# Tuning a helical minibinder against an Arm DNA-binding domain

A tryptophan in the target's last helix marks one end of this binding site, which runs along that helix and across the neighboring strands. The target is an Arm DNA-binding domain-containing protein from Bacteroidales, possibly just one domain of it.

Target sequence: MRSTFKILFYINRKKIKADGKTAILCRITIDGKSTAITTGEECKSSEWNSRQGMTTDKKTNQRIGKFRELRQFGIRWLWL

Starting binder, 73 residues: GPEEERRIKRALRILPLLGRIIAQQLRSKEGMSKSQAEIFLSIIRRILKNGGKDPEVRREGERLKRVLEKVLQ

A model of the two together, with the target as the first chain:
Amino acid sequence: MRSTFKILFYINRKKIKADGKTAILCRITIDGKSTAITTGEECKSSEWNSRQGMTTDKKTNQRIGKFRELRQFGIRWLWL
Amino acid sequence: GPEEERRIKRALRILPLLGRIIAQQLRSKEGMSKSQAEIFLSIIRRILKNGGKDPEVRREGERLKRVLEKVLQ
Repeated sequence: MRSTFKILFYINRKKIKADGKTAILCRITIDGKSTAITTGEECKSSEWNSRQGMTTDKKTNQRIGKFRELRQFGIRWLWL
Repeated sequence: GPEEERRIKRALRILPLLGRIIAQQLRSKEGMSKSQAEIFLSIIRRILKNGGKDPEVRREGERLKRVLEKVLQ
């Protein structure tokens, strides 16, 4: 059986703060088992693009980019 | 051989990233759950299987493994 490794960025639309901001989360799925971790970043829910997994703020997107390095590692998962 | 060297280089690239991500989650308000620790531990075990002959990979991989195992205790 081949191992799988997936990453998805999303926001929690049920915990939006008074200023309109919510946490950006990262879901890691390995072999059908998943968990979510915090990216440590926030964005206004109105500025989140769920199809792209991005917000409009370039610095925020850069900072969550370290978690995308896990995705690149996951592409090579079978080679480890 | 060249294949083993590539695996070691990948391990040395990803281990500092994993260390920072694990530390960030441990520092967070929620902390690290057992399901989160299990996911990270599966990653660390695979890195150690494929690159653990290298002393630096082994040292950093075993350090992170111990951290994660304490969450599971």

All structures and outcomes here were computed, and none was measured in a lab. Each step mutated the best design so far, called the reference. Residues belong to the binder unless marked as the target's.

## Step 1: R10K+I21E+I39V

In helix 1, R10 lay against target R76, a like charge, and I21 touched target F67 and L70. In helix 2, I39 touched target I28, I30 and T35.

Relative to the reference, the set was predicted to be strongly detrimental to binding. No reliable pose emerged. Placing glutamate against hydrophobic side chains was a plausible cause, though it was not tested alone.

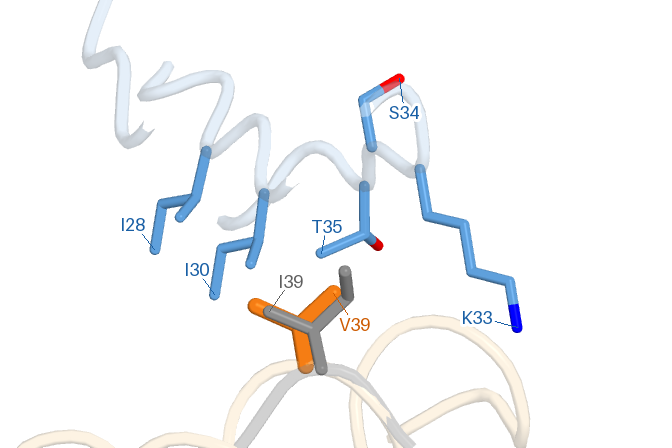
I39V near target I28, I30 and T35, with the old side chain gray, the new one orange and target residues blue. Each close-up shows one of several predicted models, with close polar atoms joined by dashes; only those that persist from model to model count as bonds in the text.

## Step 2: R7N+I21K

R7, early in helix 1, grazed target W79, while I21 covered target F67 and L70.

The expected effect on affinity was severely detrimental, and the binder could not be placed with confidence. Both charges had now fared badly at position 21, suggesting a need for a nonpolar side chain.

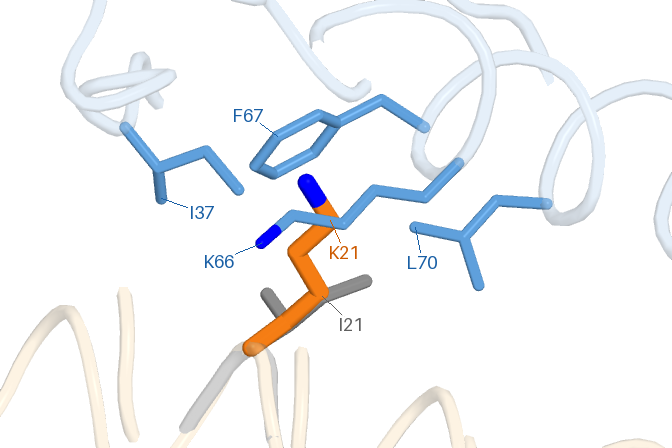
I21K overlaid on the reference pose, near target K66, F67 and L70.

## Step 3: Q24N+Q25V+R46L

The two helix 1 glutamines hydrogen-bonded to the target backbone around T38, and Q24 also to target K66. R46, in helix 2, bonded to target S3 and the backbone of target W77.

Introducing these mutations sharply decreased predicted affinity and left the pose uncertain. Asparagine has less reach, and valine and leucine side chains cannot hydrogen-bond, so several polar anchors probably vanished together.

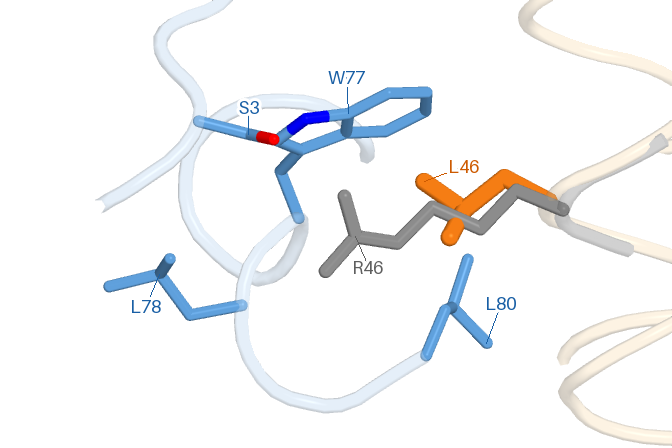
R46L overlaid on the reference pose, near target S3, W77 and L80.

## Step 4: S35E+S42I+N50R

Along helix 2, S35 hydrogen-bonded to target T35, S42 hardly reached target I30, and N50 rested on target L80.

Next to the reference, this variant was modelled to bind far better, and all three mutations were carried forward. I42 packed against target I30, and R50 reached target W77 and bonded to the backbone of target W79. E35 still touched target T35, without the hydrogen bond. Added hydrophobic burial and arginine's reach may both have helped, but their shares could not be separated.

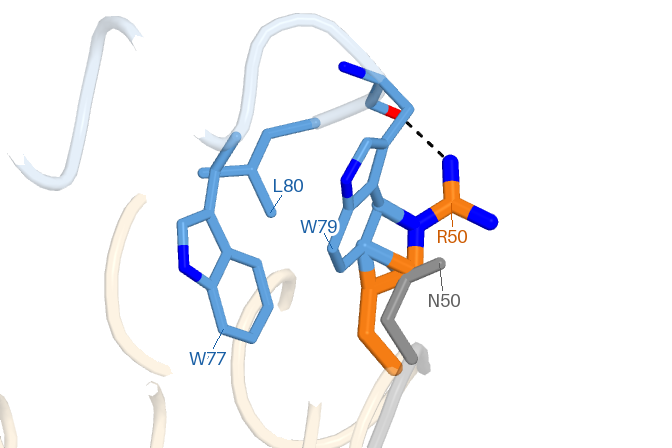
N50R beside target W77, W79 and L80.

## Step 5: Q25A+R46A

Q25 touched target I37 and bonded to the backbone of target T38. In this reference, R46 bonded to target S3 and formed a salt bridge with target D31.

The pair was predicted to be very harmful to binding. A25 made no stable contact, and A46 only brushed target F73. As in step 3, removing long polar side chains likely cost anchors at both ends of the site.

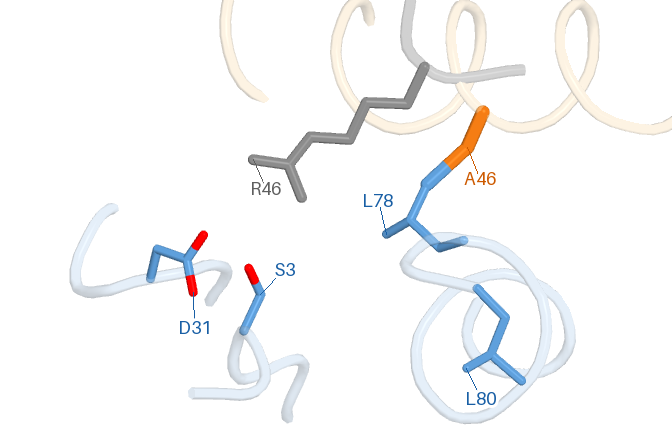
R46A with target S3, D31, L78 and L80.

## Step 6: I14M+L17I

Both positions faced the target helix from helix 1. I14 touched target L70 and F73, and L17 touched target K66 and L70.

The computed effect on affinity was beneficial, and both mutations joined the reference. M14 kept the same partners, while I17 touched target K66 and E69. Flexible methionine may have fitted the surface more closely, but such small contact changes did not clearly explain the gain.

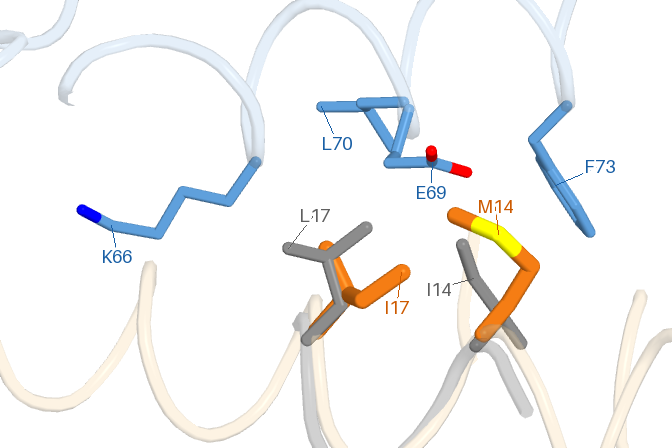
I14M and L17I against target K66, E69, L70 and F73.

## Step 7: I21W+I42W

I21 sat among target K66, F67 and L70, and I42 lay on target I30.

Introducing two tryptophans greatly lowered predicted affinity, with no dependable pose to inspect. Hydrophobicity alone seemed insufficient, and one or both rings were probably too bulky.

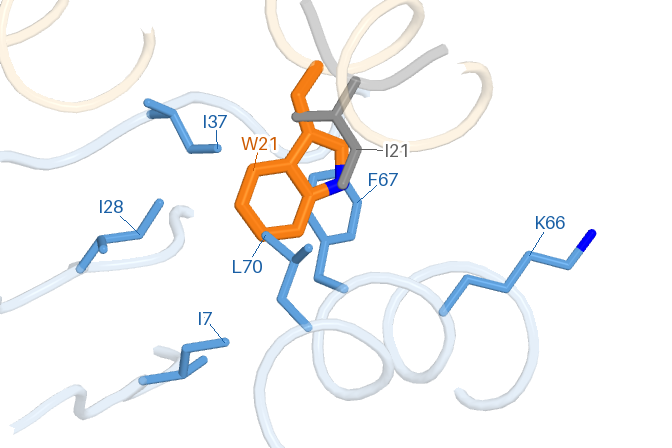
I21W among target I37, K66, F67 and L70.

## Step 8: Q24E+I42E+D54N

Q24 bonded to target K66 and the backbone of target T39. I42 touched target I30, and the loop residue D54 had no lasting target contact.

This variant was expected to bind far worse than the reference. E24 gained a salt bridge to target K66 but lost its backbone bond. Q25's backbone bond also disappeared, as did a salt bridge from E38 to target K33. These losses, plus E42's charge against target I30, likely outweighed the new ion pair.

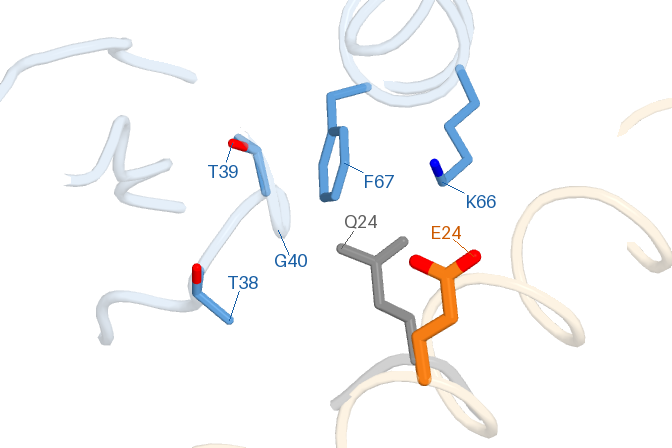
Q24E near target T38, T39 and K66.

## Step 9: P2G+Q24L+E38R

P2, at the start of helix 1, had no steady partner. Q24 bonded to target T39 and K66, and E38, in helix 2, paired with target K33.

The combination was predicted to be highly detrimental to binding. L24 lay along target T38, T39 and G40, while R38 found no stable contact. Reversing the charge near a target lysine was a reasonable suspect, although the other mutations could have contributed.

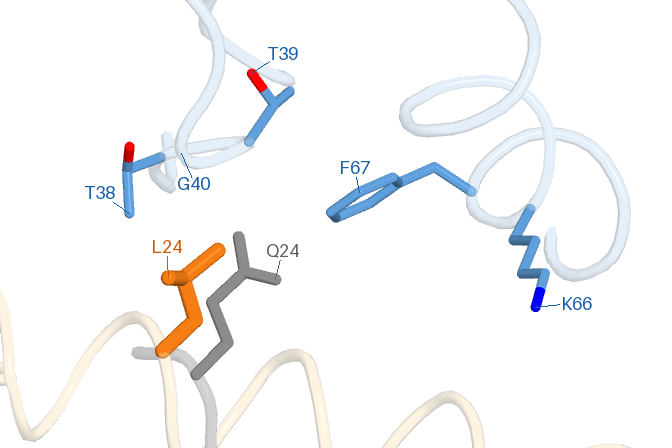
Q24L beside target T38, T39, G40 and K66.

## Step 10: R10E+I21F+I42Y

R10 sat near target R76 and touched target L80. I21 contacted target K66, F67 and L70, and I42 met target I30.

The modelled effect on affinity was a large loss. E10 touched target W77, F21 retained target F67 and L70, and Y42 added a hydrogen bond to target D31. However, positions 17, 21 and 24 all lost their contacts with target K66, and E38 lost its salt bridge. The larger rings may have displaced their neighbors.

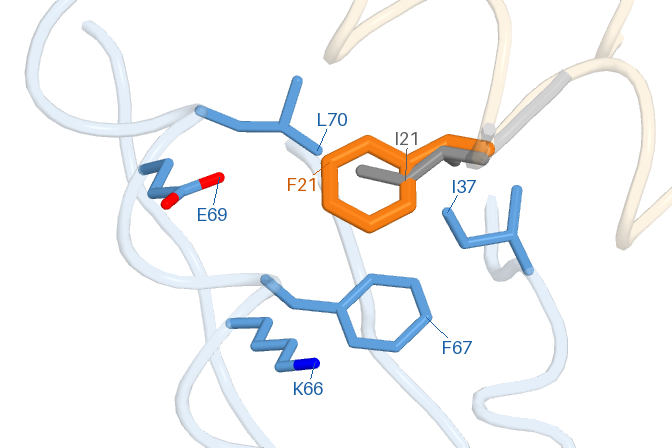
I21F with target K66, F67 and L70.

## Step 11: I17W+R20Y+I21L

In helix 1, I17 touched target K66 and E69, R20 skimmed target K66, and I21 met target K66, F67 and L70.

Introducing the trio cut predicted affinity heavily. W17 spread over I21's former partners, L21 kept only target F67, and Y20 made no steady contact. The links from Q24 to target K66 and from E38 to target K33 broke. Tryptophan may have crowded position 21 out of place.

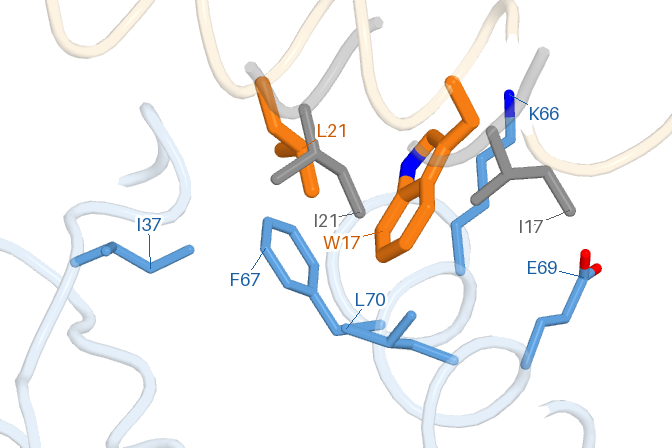
I17W and I21L facing target K66, F67, E69 and L70.

## Step 12: Q24L+I43M+R50K

Q24 bonded to target T39 and K66. In helix 2, I43 touched target F5 and I30, and R50 bonded to the backbone of target L80.

The variant was predicted to bind about as well as the reference, which stayed unchanged. M43 and K50 preserved those contacts, K50 added target W77, and L24 traded hydrogen bonds for packing along target T38 to G40. Q24L was thus tolerable here, pointing toward E38R or P2G in step 9, unless its new companions masked a cost.

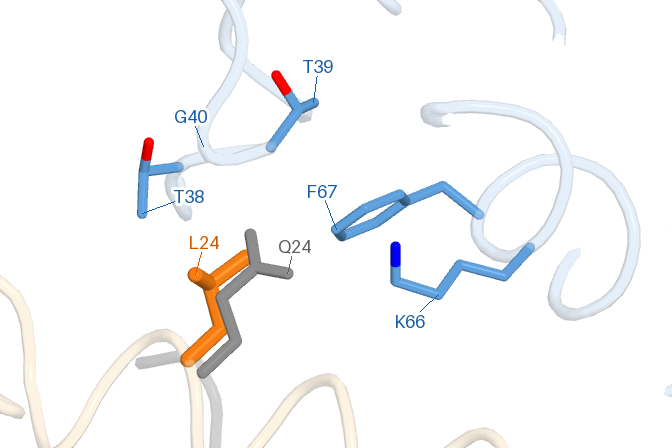
Q24L alongside target T38, T39 and G40.

## Step 13: R13K+I39H+R46Y

R13, in helix 1, formed a salt bridge with target E69. I39 nestled against target I28 and K33 to T35. R46 lay against target W77 and L80 and bonded to their backbones.

These mutations were predicted to damage binding badly. Without a trustworthy pose the cause stayed open, though polar histidine on the strands and the loss of arginine's backbone bonds were both plausible.

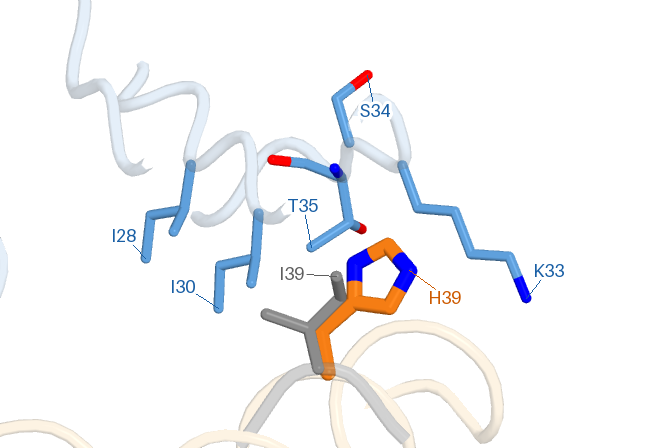
I39H among target I28, I30, K33, S34 and T35.

## Step 14: E35K+R46Y+I47L

In helix 2, E35 touched target T35, R46 held the target backbone at W77 and L80, and I47 had no consistent contact.

The expected effect on affinity was strongly negative. K35 kept its contact and L47 reached target F73, but Y46 only grazed target W77, and E38's salt bridge disappeared. The extra packing apparently could not replace the lost polar contacts.

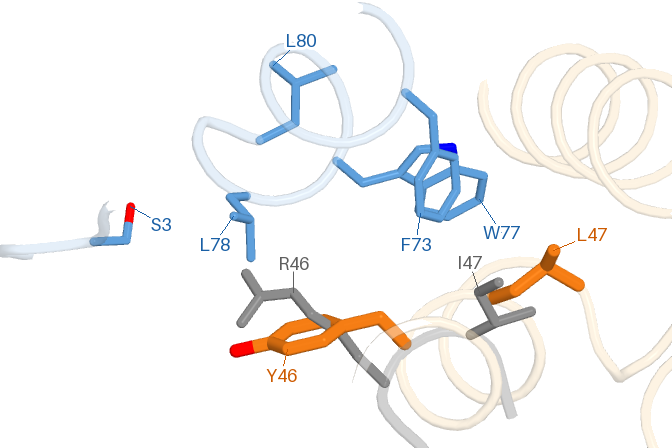
R46Y and I47L near target F73, W77 and L80.

## Step 15: I21M+I42L

I21 rested on target K66, F67 and L70, and I42 on target I30.

Introducing these conservative mutations decreased predicted affinity. Both new residues kept the same partners, yet Q24 lost target K66 and E38 lost target K33. Isoleucine's stiffer, beta-branched shape may have positioned the helices better for those polar contacts.

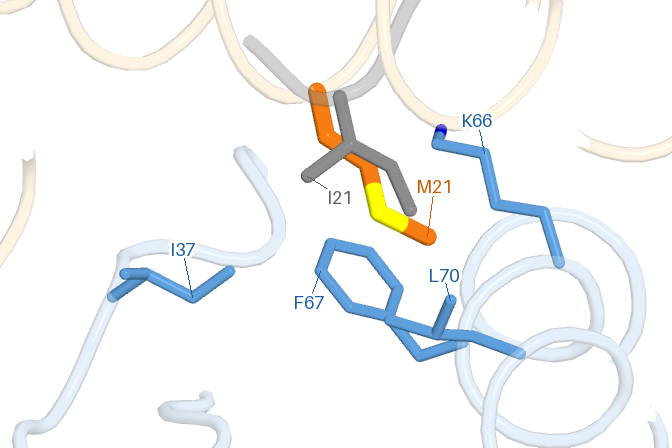
I21M beside target I37, K66, F67 and L70.

## Step 16: M14Y+R46I

M14 touched target L70 and F73, and R46 bonded to the target backbone at W77 and L80.

Compared with the reference, this variant was computed to bind worse. Y14 kept only target F73, while I46 touched target W77 and L78 without hydrogen bonds. Either loss could have accounted for the decline.

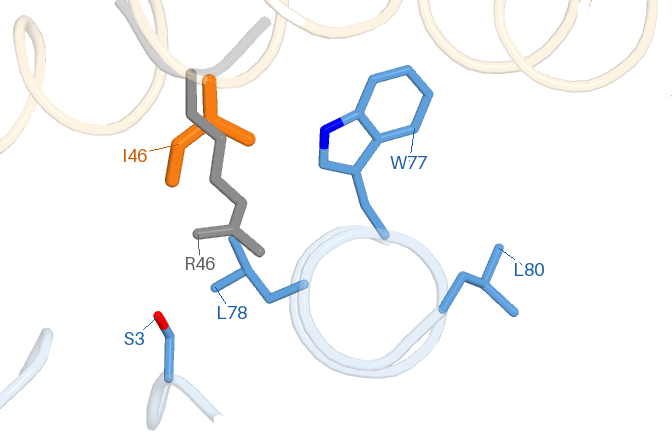
R46I with target S3, W77, L78 and L80.

## What this target wants

The best design came from step 6 and carried I14M+L17I+S35E+S42I+N50R. It was predicted to bind far better than the start, with a confidently modelled interface.

Final binder: GPEEERRIKRALRMLPILGRIIAQQLRSKEGMSKEQAEIFLIIIRRILKRGGKDPEVRREGERLKRVLEKVLQ

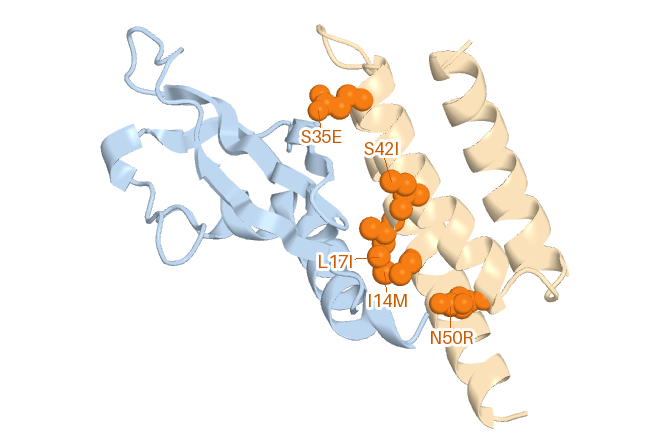
The final complex, with the target pale blue, the binder pale orange and side chains that differ from the start as orange spheres.

No mutation was tested alone, so preferences at single positions remain inferences. The predictions favored a core of medium-sized nonpolar side chains: M14, I17 and I21 against the target helix, and I39, I42 and I43 against its strands, with F40 on target I37. Methionine also seemed acceptable at position 43.

Around that core, they favored long polar side chains reaching the target backbone, namely Q25, Q36, R46 and arginine or lysine at position 50. Position 24 took glutamine or, in one combination, leucine. The favored design also paired E38 with target K33 and R13 with target E69.

The predictions disfavored charges or aromatic rings at positions 21 and 42, and a positive charge at 38. Every variant that replaced I21 or R46 was predicted to bind worse, making those two the first residues to preserve.